The starting design is a helical minibinder of 85 residues, and the prediction finds no settled place for it on its target, an Lrp/AsnC ligand binding domain-containing protein from Kribbella.

Target sequence: MGTVSTSTRLRSAGRPVAAWVRLRPGPNQIPKIVALAERTPEVVECHRISGEDCFLIRVQVAEIAALETVLDNFQVHGQTTSSFVVSTPVPPRSVPLSAG

Starting design: DNEEYDENDEEARRAINELIKLMRKAKDFDEAERAIRKYLRKFSRRMLKRILRLAEKLKKKYGGRISFYFAFIIYVIEQMLEEQQ

In silico complex, binder last:
């Protein structure tokens, strides 16, 4: 089975619903959020970012109702703000390497 | 007075409930948007604005996990209203 590319192939493989979740951690919740993200298959990206909402999490699910469940799991660790993905005019792609 | 007319407020509440049902049945956001637009086509611009205001109020009230349903409803109605300009 080789390694599966997460974002593009998940949409192709029946996870067409995507959201970006900004998460403002509660006190002492950062390690728990990292652990949750690591064990949540629907989370395809998790970044620590600057600012009050210090996690940026990409979630991909098969159906809208499944998004609710993922958000509930994260919401116990802080305040979530979700933005659903309307379209992806530029799909994820590799940055070209500079010519040597 | 149109602002106090119970029938319009009741219809806006029924619309919101129906829109949530449509979203829960939809597979993805494309299907959800199509279903929402189809249902909302029967409403005037004035009624769409009433539904929009109710959705905004509910989004603030409920917060958390179900607020994304209201956020999507707001998004679709705003698109429909913009298209009518």
């Amino acid at each position: 089975m080789g390694t599966v590319s997460t974002s593009t192939r998940l949409r192709s493989a029946g996870r067409p619903v995507a959201a970006w979740v900004r998460l403002r951690p509660g006190p002492n919740q950062i390690p728990k959020i990292v652990a949750l993200a690591e064990r949540t298959p629907e989370v395809v990206e998790c970044h620590r970012i600057s600012g009050e909402d210090c996690f940026l999490i990409r979630v991909q699910v098969a159906e809208i109702a499944a998004l609710e469940t993922v958000l509930d799991n994260f919401q116990v660790h802080g305040q979530t703000t979700s933005s659903f993905v309307v379209s992806t005019p530029v799909p994820p792609r590799s940055v070209p390497l500079s010519a040597g | 007075d149109n602002e106090e007319y119970d029938e319009n407020d009741e219809e806006a509440r029924r619309a919101i409930n129906e829109l949530i049902k449509l979203m829960r049945k939809a597979k993805d956001f494309d299907e959800a948007e199509r279903a929402i637009r189809k249902y909302l086509r029967k409403f005037s611009r004035r009624m769409l604005k009433r539904i929009l205001r109710l959705a905004e109020k509910l989004k603030k009230k409920y917060g958390g996990r179900i607020s994304f349903y209201f956020a999507f409803i707001i998004y679709v109605i705003e698109q429909m209203l913009e298209e009518q300009q």

Every structure and effect on binding described here is a model's presumably reasonable estimate, and none has been measured. Each candidate is made from the baseline, the best design so far, and compared with it.

## Candidate 1

What happens with R65Y and Y69D, both in the binder's fifth helix?

The candidate ranks worse, so the start remains the baseline. The helix loses a positive charge, gains a negative one and has its tyrosine moved by a turn. Neither design docks reliably, so contacts cannot explain the difference.

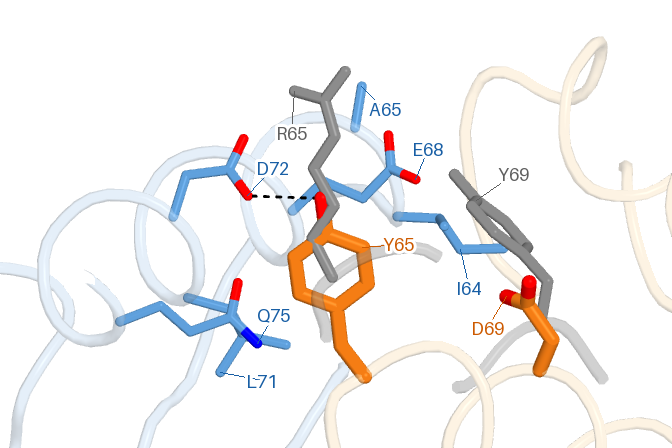
R65Y and Y69D near target Glu68, Leu71 and Asp72, with old side chains gray, new ones orange and target residues blue. Here and below, any dashes link polar atoms that lie close in one sampled model; only those that persist from model to model count as bonds in the text.

## Candidate 2

How does the binder fare with D28T in a loop and F68M, A71G and F72S in helix 5?

It comes out ahead in the prediction and becomes the baseline, now with a defined pose. Binder Thr28 rests against target Pro16 and Val17, while binder Met68 lies between Leu67 and Leu71 of a target helix and Ser82, Ser83 and Phe84 of a target strand. Flexible, nonpolar methionine plausibly suits this groove. Binder Ser72 grazes target Phe84, and Gly71 has no lasting contact. No single replacement can be given the credit.

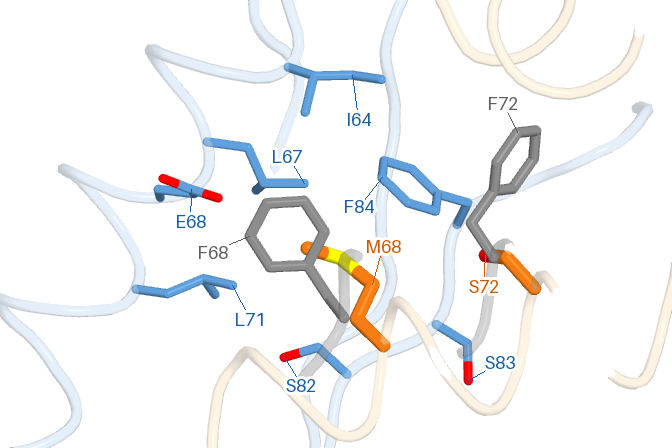
F68M and F72S beside target Leu67, Leu71, Ser82 and Phe84.

## Candidate 3

What follows from R24Y in binder helix 2 and F29L in helix 3?

Predicted affinity is far lower, and both are dropped. In the baseline, binder Arg24 forms a salt bridge with target Glu68, and binder Phe29 leans on target Phe84 and Val86. Tyrosine lacks the charge and leucine offers less surface, so either could explain why the pose becomes uncertain.

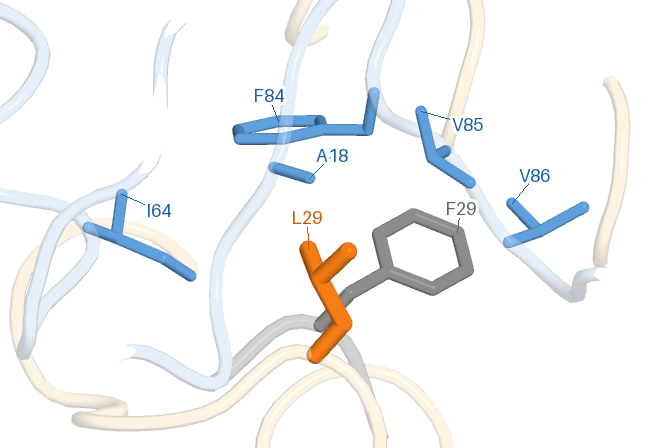
F29L with target Ile64, Phe84 and Val86.

## Candidate 4

What does Y75K do on its own in binder helix 5?

It underperforms badly in silico and is discarded. Binder Tyr75 had covered target Val86, and with lysine no dependable placement remains. This nonpolar patch probably prefers a broad ring to a flexible, charged chain.

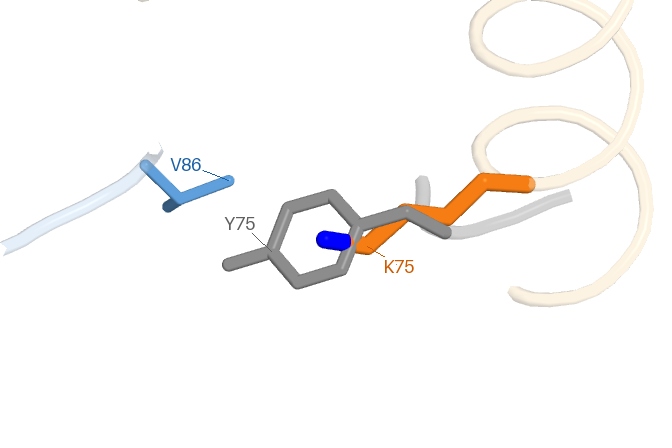
Y75K next to target Val86.

## Candidate 5

How do R24L in binder helix 2 and R65Y in helix 5 compare with the baseline?

The pair ranks far worse and is not kept. Binder Arg24 had paired with target Glu68, while binder Arg65 lay along target Leu71 and formed salt bridges to Glu68 and Asp72. Removing both positive charges opposite this acidic helix is a likely reason the model can no longer place the binder.

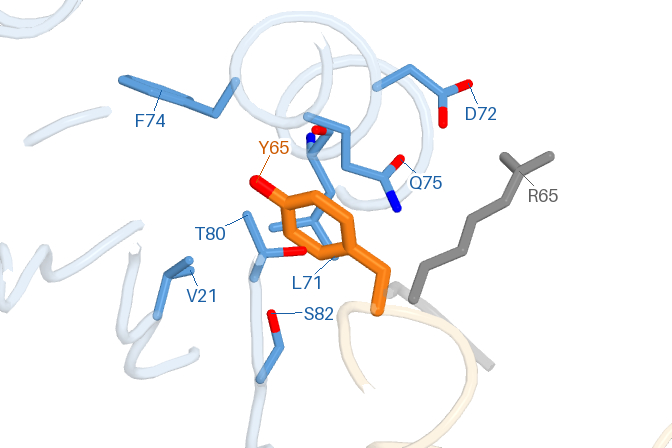
R65Y laid onto the earlier design's pose, near target Leu71, Asp72 and Gln75.

## Candidate 6

What is the effect of A32V in binder helix 3 with G63S in the loop before helix 5?

The result is inferior by the score, and the baseline stands. Binder Val32 only brushes target Ile64, as alanine did. Binder Ser63 keeps a faint contact with target Thr80 and adds one with Gln75. Elsewhere, binder Met23 comes away from target Phe84. Added bulk may disturb the fit, but which replacement matters is unclear.

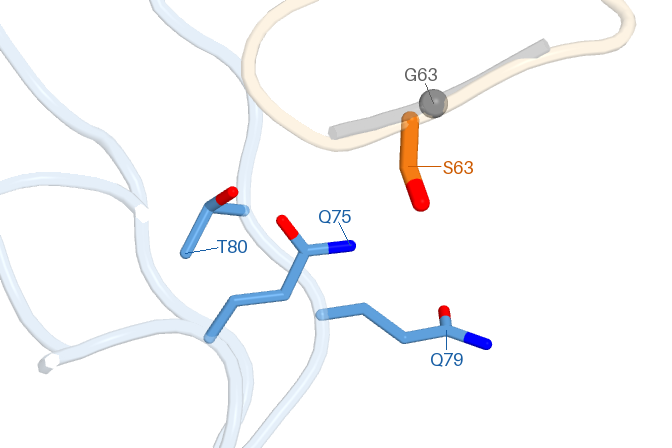
G63S near target Gln75, Gln79 and Thr80.

## Candidate 7

Where does a binder carrying R24L, A26V, F29E and Y75R rank?

It falls far behind in the prediction and is set aside, with no clear pose. Binder Arg24's salt bridge to target Glu68 is no longer possible, and charged side chains replace the two rings that covered target Phe84 and Val86, probably a poor match for that greasy surface. Binder loop residue Ala26 had only skimmed target Ile64.

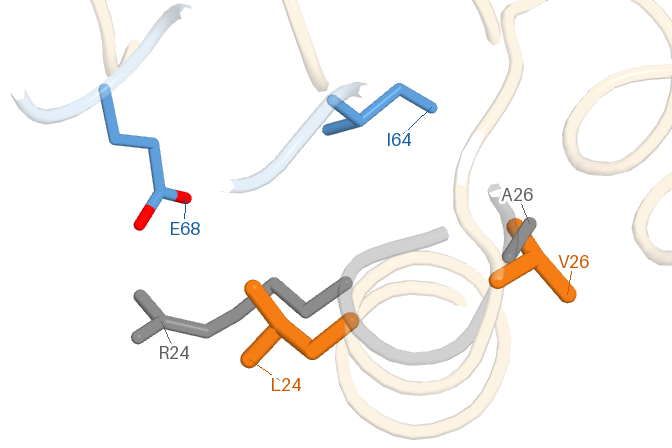
R24L and A26V laid onto the earlier design's pose, with target Ile64 and Glu68.

## Candidate 8

Does K59R, in binder helix 4, change anything?

Yes, it outperforms the baseline in silico and is carried forward. Binder Lys59 had no consistent partner, whereas Arg59 hydrogen-bonds to target Ser83 and the backbone of Ser82. The charge is unchanged, so the gain likely comes from arginine's longer reach and its several hydrogen-bond donors.

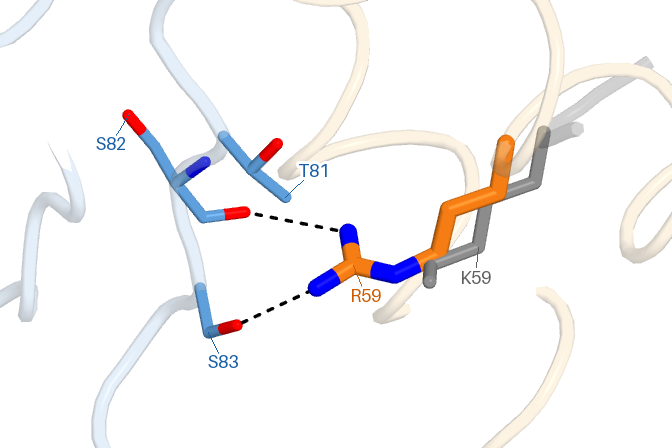
K59R alongside target Thr81, Ser82 and Ser83.

## Candidate 9

What comes of R24K in binder helix 2 with E78M in helix 5?

Predicted affinity is lower, so neither stays. Binder Lys24 makes only glancing contact with target Glu68, where arginine formed a salt bridge. Binder position 78 stays clear of the target either way. The missing bridge is a plausible cause, though an indirect effect of E78M cannot be excluded.

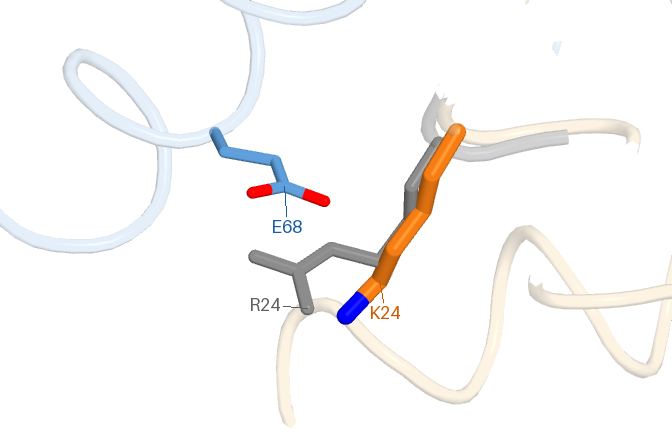
R24K opposite target Glu68.

## Candidate 10

How does F29L, in binder helix 3, do by itself?

It ranks worse, and phenylalanine is retained. Binder Leu29 still reaches target Phe84 and Val86, but its neighbor Thr28 loses its packing against target Val17. Being nonpolar is apparently not enough here, and the larger, flat ring may help seat this end of the binder.

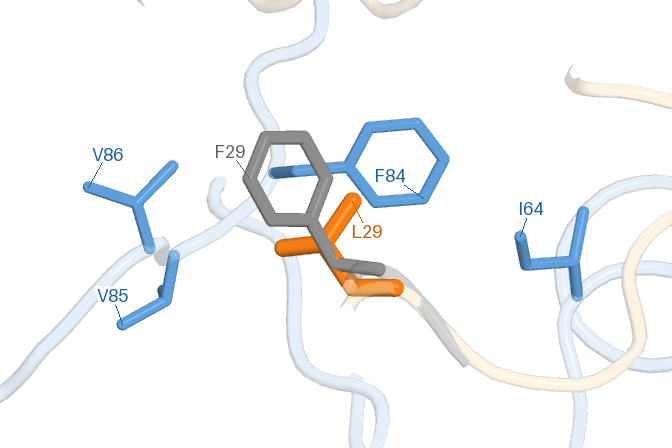
F29L among target Ile64, Phe84, Val85 and Val86.

## Candidate 11

What results from combining R59K, G64A, R65E and Y75R in the binder?

The candidate is far inferior by the score and is rejected. It has no reliable pose, and each replacement could contribute. R59K removes the arginine that bonded to target Ser82 and Ser83. G64A adds a methyl group where the binder's loop backbone bonded to target Thr80. R65E puts an acid opposite target Glu68 and Asp72, and Y75R takes the ring off target Val86.

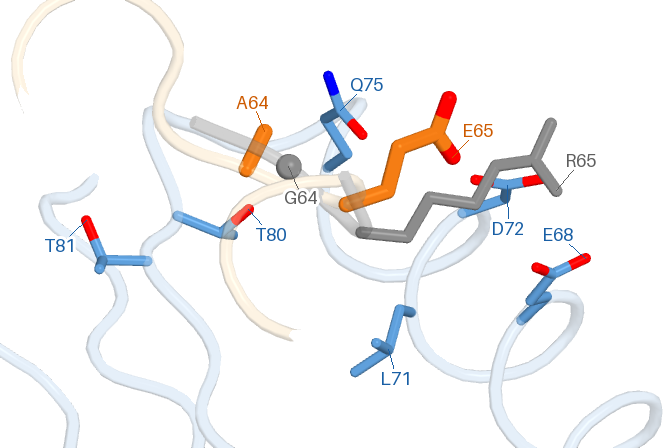
R65E and G64A laid onto the earlier design's pose, near target Glu68, Asp72 and Thr80.

## Candidate 12

What if S72F returns the original phenylalanine to binder helix 5?

The design comes out far behind in the prediction, leaving the baseline unchanged. Binder Phe72 presses on target Phe84, which serine hardly reached, and binder Phe29 gains target Val17. However, binder Thr28, Phe29 and Arg65 lose their packing on target Val17, Val86 and Asp72, respectively. The ring seems to gain its contact at the expense of the surrounding fit.

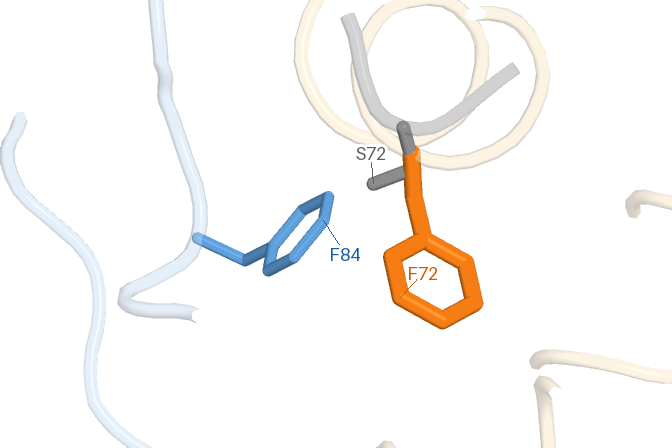
S72F beside target Phe84.

## Candidate 13

How does S72F fare together with Q79L, further along the same helix?

This pair ranks far better and becomes the baseline. Binder Phe72 again meets target Phe84, and Leu79 lightly touches target Val86, where glutamine had no stable contact. The pose shifts, so that binder Phe29 nestles against target Val17 and Val61 and forms a backbone-to-backbone hydrogen bond with Ala62. In exchange, the binder gives up Arg24's salt bridge to target Glu68, Thr28's packing on target Val17 and Phe29's on target Val86.

Only Q79L separates this candidate from the previous one, so it makes the difference when Phe72 is present. Its own contact seems too slight to explain that, and it may instead favor a pose that accommodates the ring.

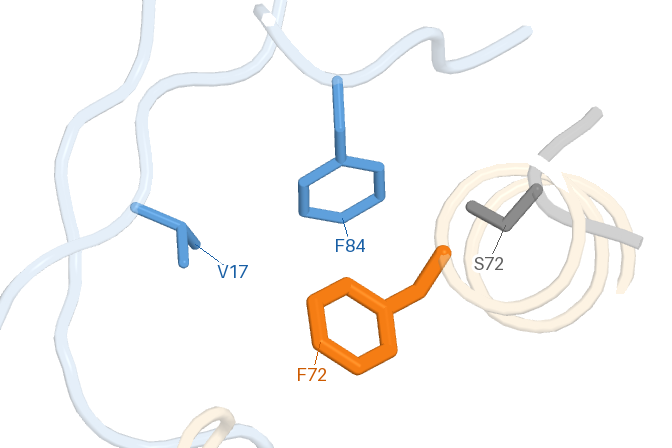
S72F with target Val17 and Phe84.

## Candidate 14

What do A15I in binder helix 2 and the loop replacement G63S bring?

Predicted affinity is higher, and both are kept. Where glycine had only fleeting contacts, binder Ser63 hydrogen-bonds to target Gln75, Gln79 and the backbone of Thr80. Binder Arg65 regains its packing on target Asp72, although binder Phe29 stops packing on target Ala62 and binder Ser67 loses a bond to the backbone of target Ser82.

Binder Ile15 lies away from the interface, making the small, polar serine the more visible explanation, but the two are not separated. G63S formed no such bonds in candidate 6, so its value probably depends on the pose or the accompanying replacement.

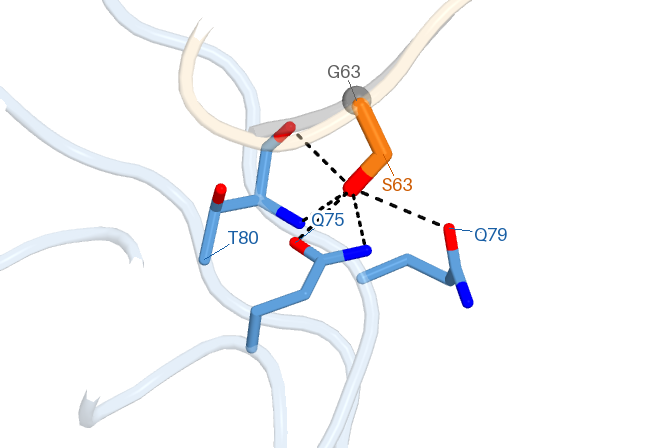
G63S with target Gln75, Gln79 and Thr80.

## Candidate 15

How does the binder respond to D30N, R59S, F72L and Y75F?

It underperforms by a wide margin in silico, and all four are dropped. In helix 3, binder Asp30's salt bridge to target Arg15 becomes a hydrogen bond from neutral asparagine. The short Ser59 loses the bond to target Ser83, and binder Tyr69 lifts off target Glu68. Binder Leu72 still meets target Phe84, and Phe75 still covers target Phe84 through Val86. The polar losses may therefore matter most, though a retained contact need not be equally good.

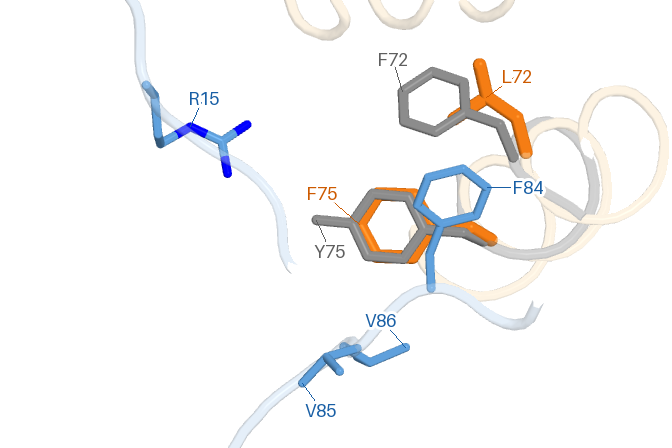
Y75F and F72L near target Arg15, Phe84, Val85 and Val86.

## Candidate 16

What is predicted for D30G, Y62W, R65Q and F72I together?

Computed affinity is much lower, and the baseline holds. The binder loses the charges that paired Asp30 with target Arg15 and Arg65 with target Glu68 and Asp72, along with the Phe72 ring on target Phe84. Its loop residue Tyr62, which just reached target Thr80 and Thr81, grows bulkier. With no trustworthy pose left, these effects cannot be weighed separately.

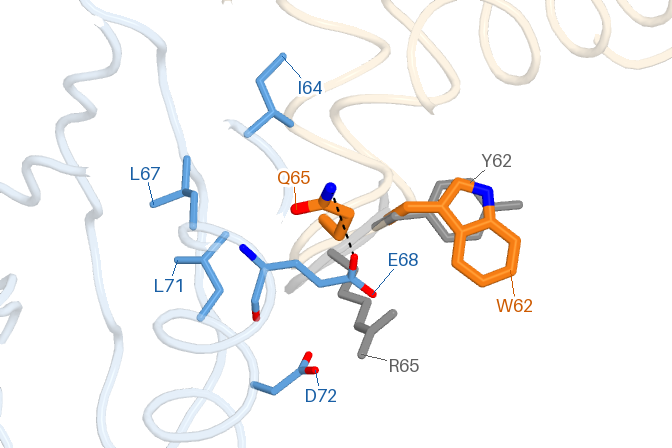
R65Q and Y62W with target Leu67, Glu68, Leu71 and Asp72.

## Candidate 17

Where do D30S in helix 3 and M68L in helix 5 leave the binder?

It comes out behind in the prediction, so neither is adopted. Binder Ser30 scarcely reaches target Arg15 and cannot form the salt bridge. Binder Leu68 contacts Leu67, Glu68 and Leu71 on the target helix but misses the strand's Ser82 and Phe84, which the longer methionine reached. Either loss could outweigh the restored bond from binder Ser67 to the backbone of target Ser82.

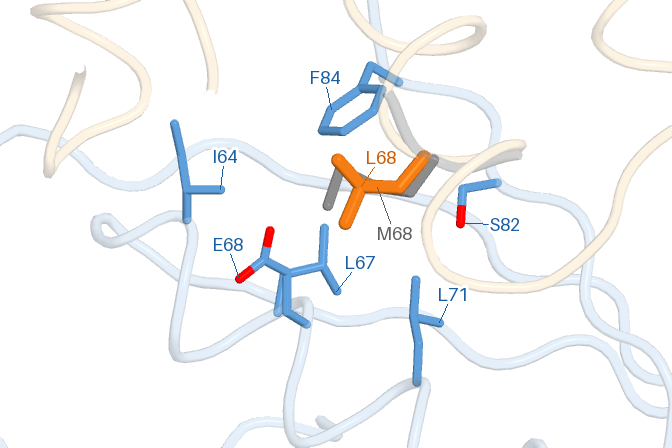
M68L among target Leu67, Glu68, Leu71, Ser82 and Phe84.

## Candidate 18

What happens with I20V in binder helix 2 and A26S in the following loop?

The candidate is about level by the score, and the baseline stays. Binder position 20 has no regular target partner, and position 26 only skims target Ile64 with either side chain. Binder Phe29 gains packing on target Ala62 while binder Asp30 loses its salt bridge to target Arg15, changes that may offset each other.

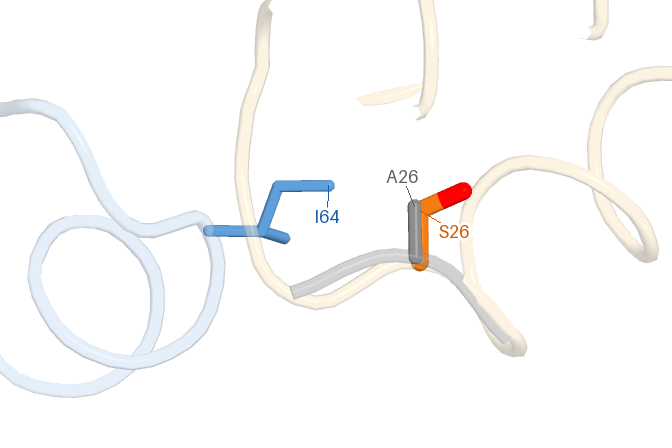
A26S near target Ile64.

## Candidate 19

How do I16V and E18Q, both in binder helix 2, affect the ranking?

The design ranks about the same and does not displace the baseline. Neither position holds a contact with the target before or after, which probably explains why these mild replacements are tolerated.

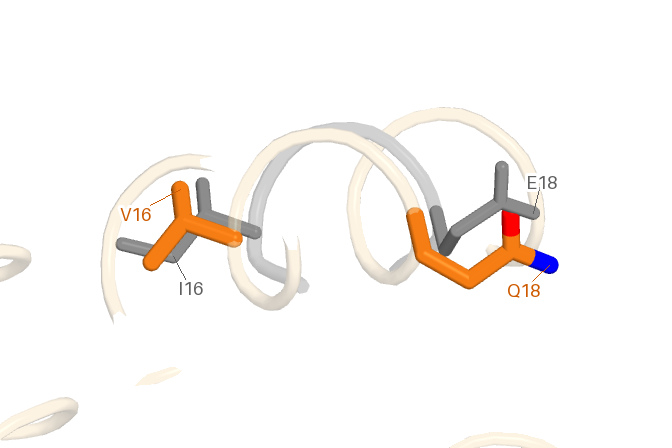
I16V and E18Q, with no target residue close enough to be drawn.

## The final design and what the target wants

The best design overall is candidate 14, which ranks far better than the start and has a confidently predicted interface. It carries A15I, D28T, K59R, G63S, F68M, A71G and Q79L, with the original Phe72 restored.

Final design: DNEEYDENDEEARRIINELIKLMRKAKTFDEAERAIRKYLRKFSRRMLKRILRLAEKLRKKYSGRISMYFGFIIYVIELMLEEQQ

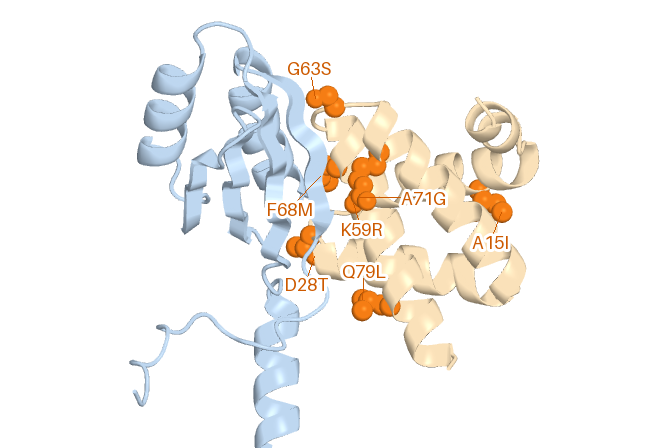
The whole final complex, with the target pale blue, the binder pale orange and side chains that differ from the start as orange spheres.

The predictions favor large nonpolar side chains gathered around target Phe84. Binder position 29 suits phenylalanine, which also reaches target Val17, Val61, Ile64 and Leu67. Position 68 suits methionine, long enough to span the target's helix and strand, and position 75 suits tyrosine, lying over target Phe84 through Val86. Phenylalanine at binder position 72 is favored when leucine accompanies it at 79.

Around this core, the predictions favor matched charges and hydrogen bonds. Binder Arg65 faces target Glu68 and Asp72, binder Tyr69 also bonds to Glu68, binder Asp30 pairs with target Arg15, and binder Arg59 reaches target Ser83. The binder's small loop residues Ser63 and Gly64 bond to target Gln75 and Thr80, while the backbones of binder Lys27 and Phe29 bond to those of target Ile64 and Ala62.

The predictions argue against putting charge on the nonpolar patch, shortening the side chains at binder positions 29, 59 and 68, and neutralizing or reversing the charges at 30 and 65, although several of these lessons rest on combined replacements. They also warn against judging binder positions 63 and 72 in isolation, since the same replacement there appears in both better and worse designs.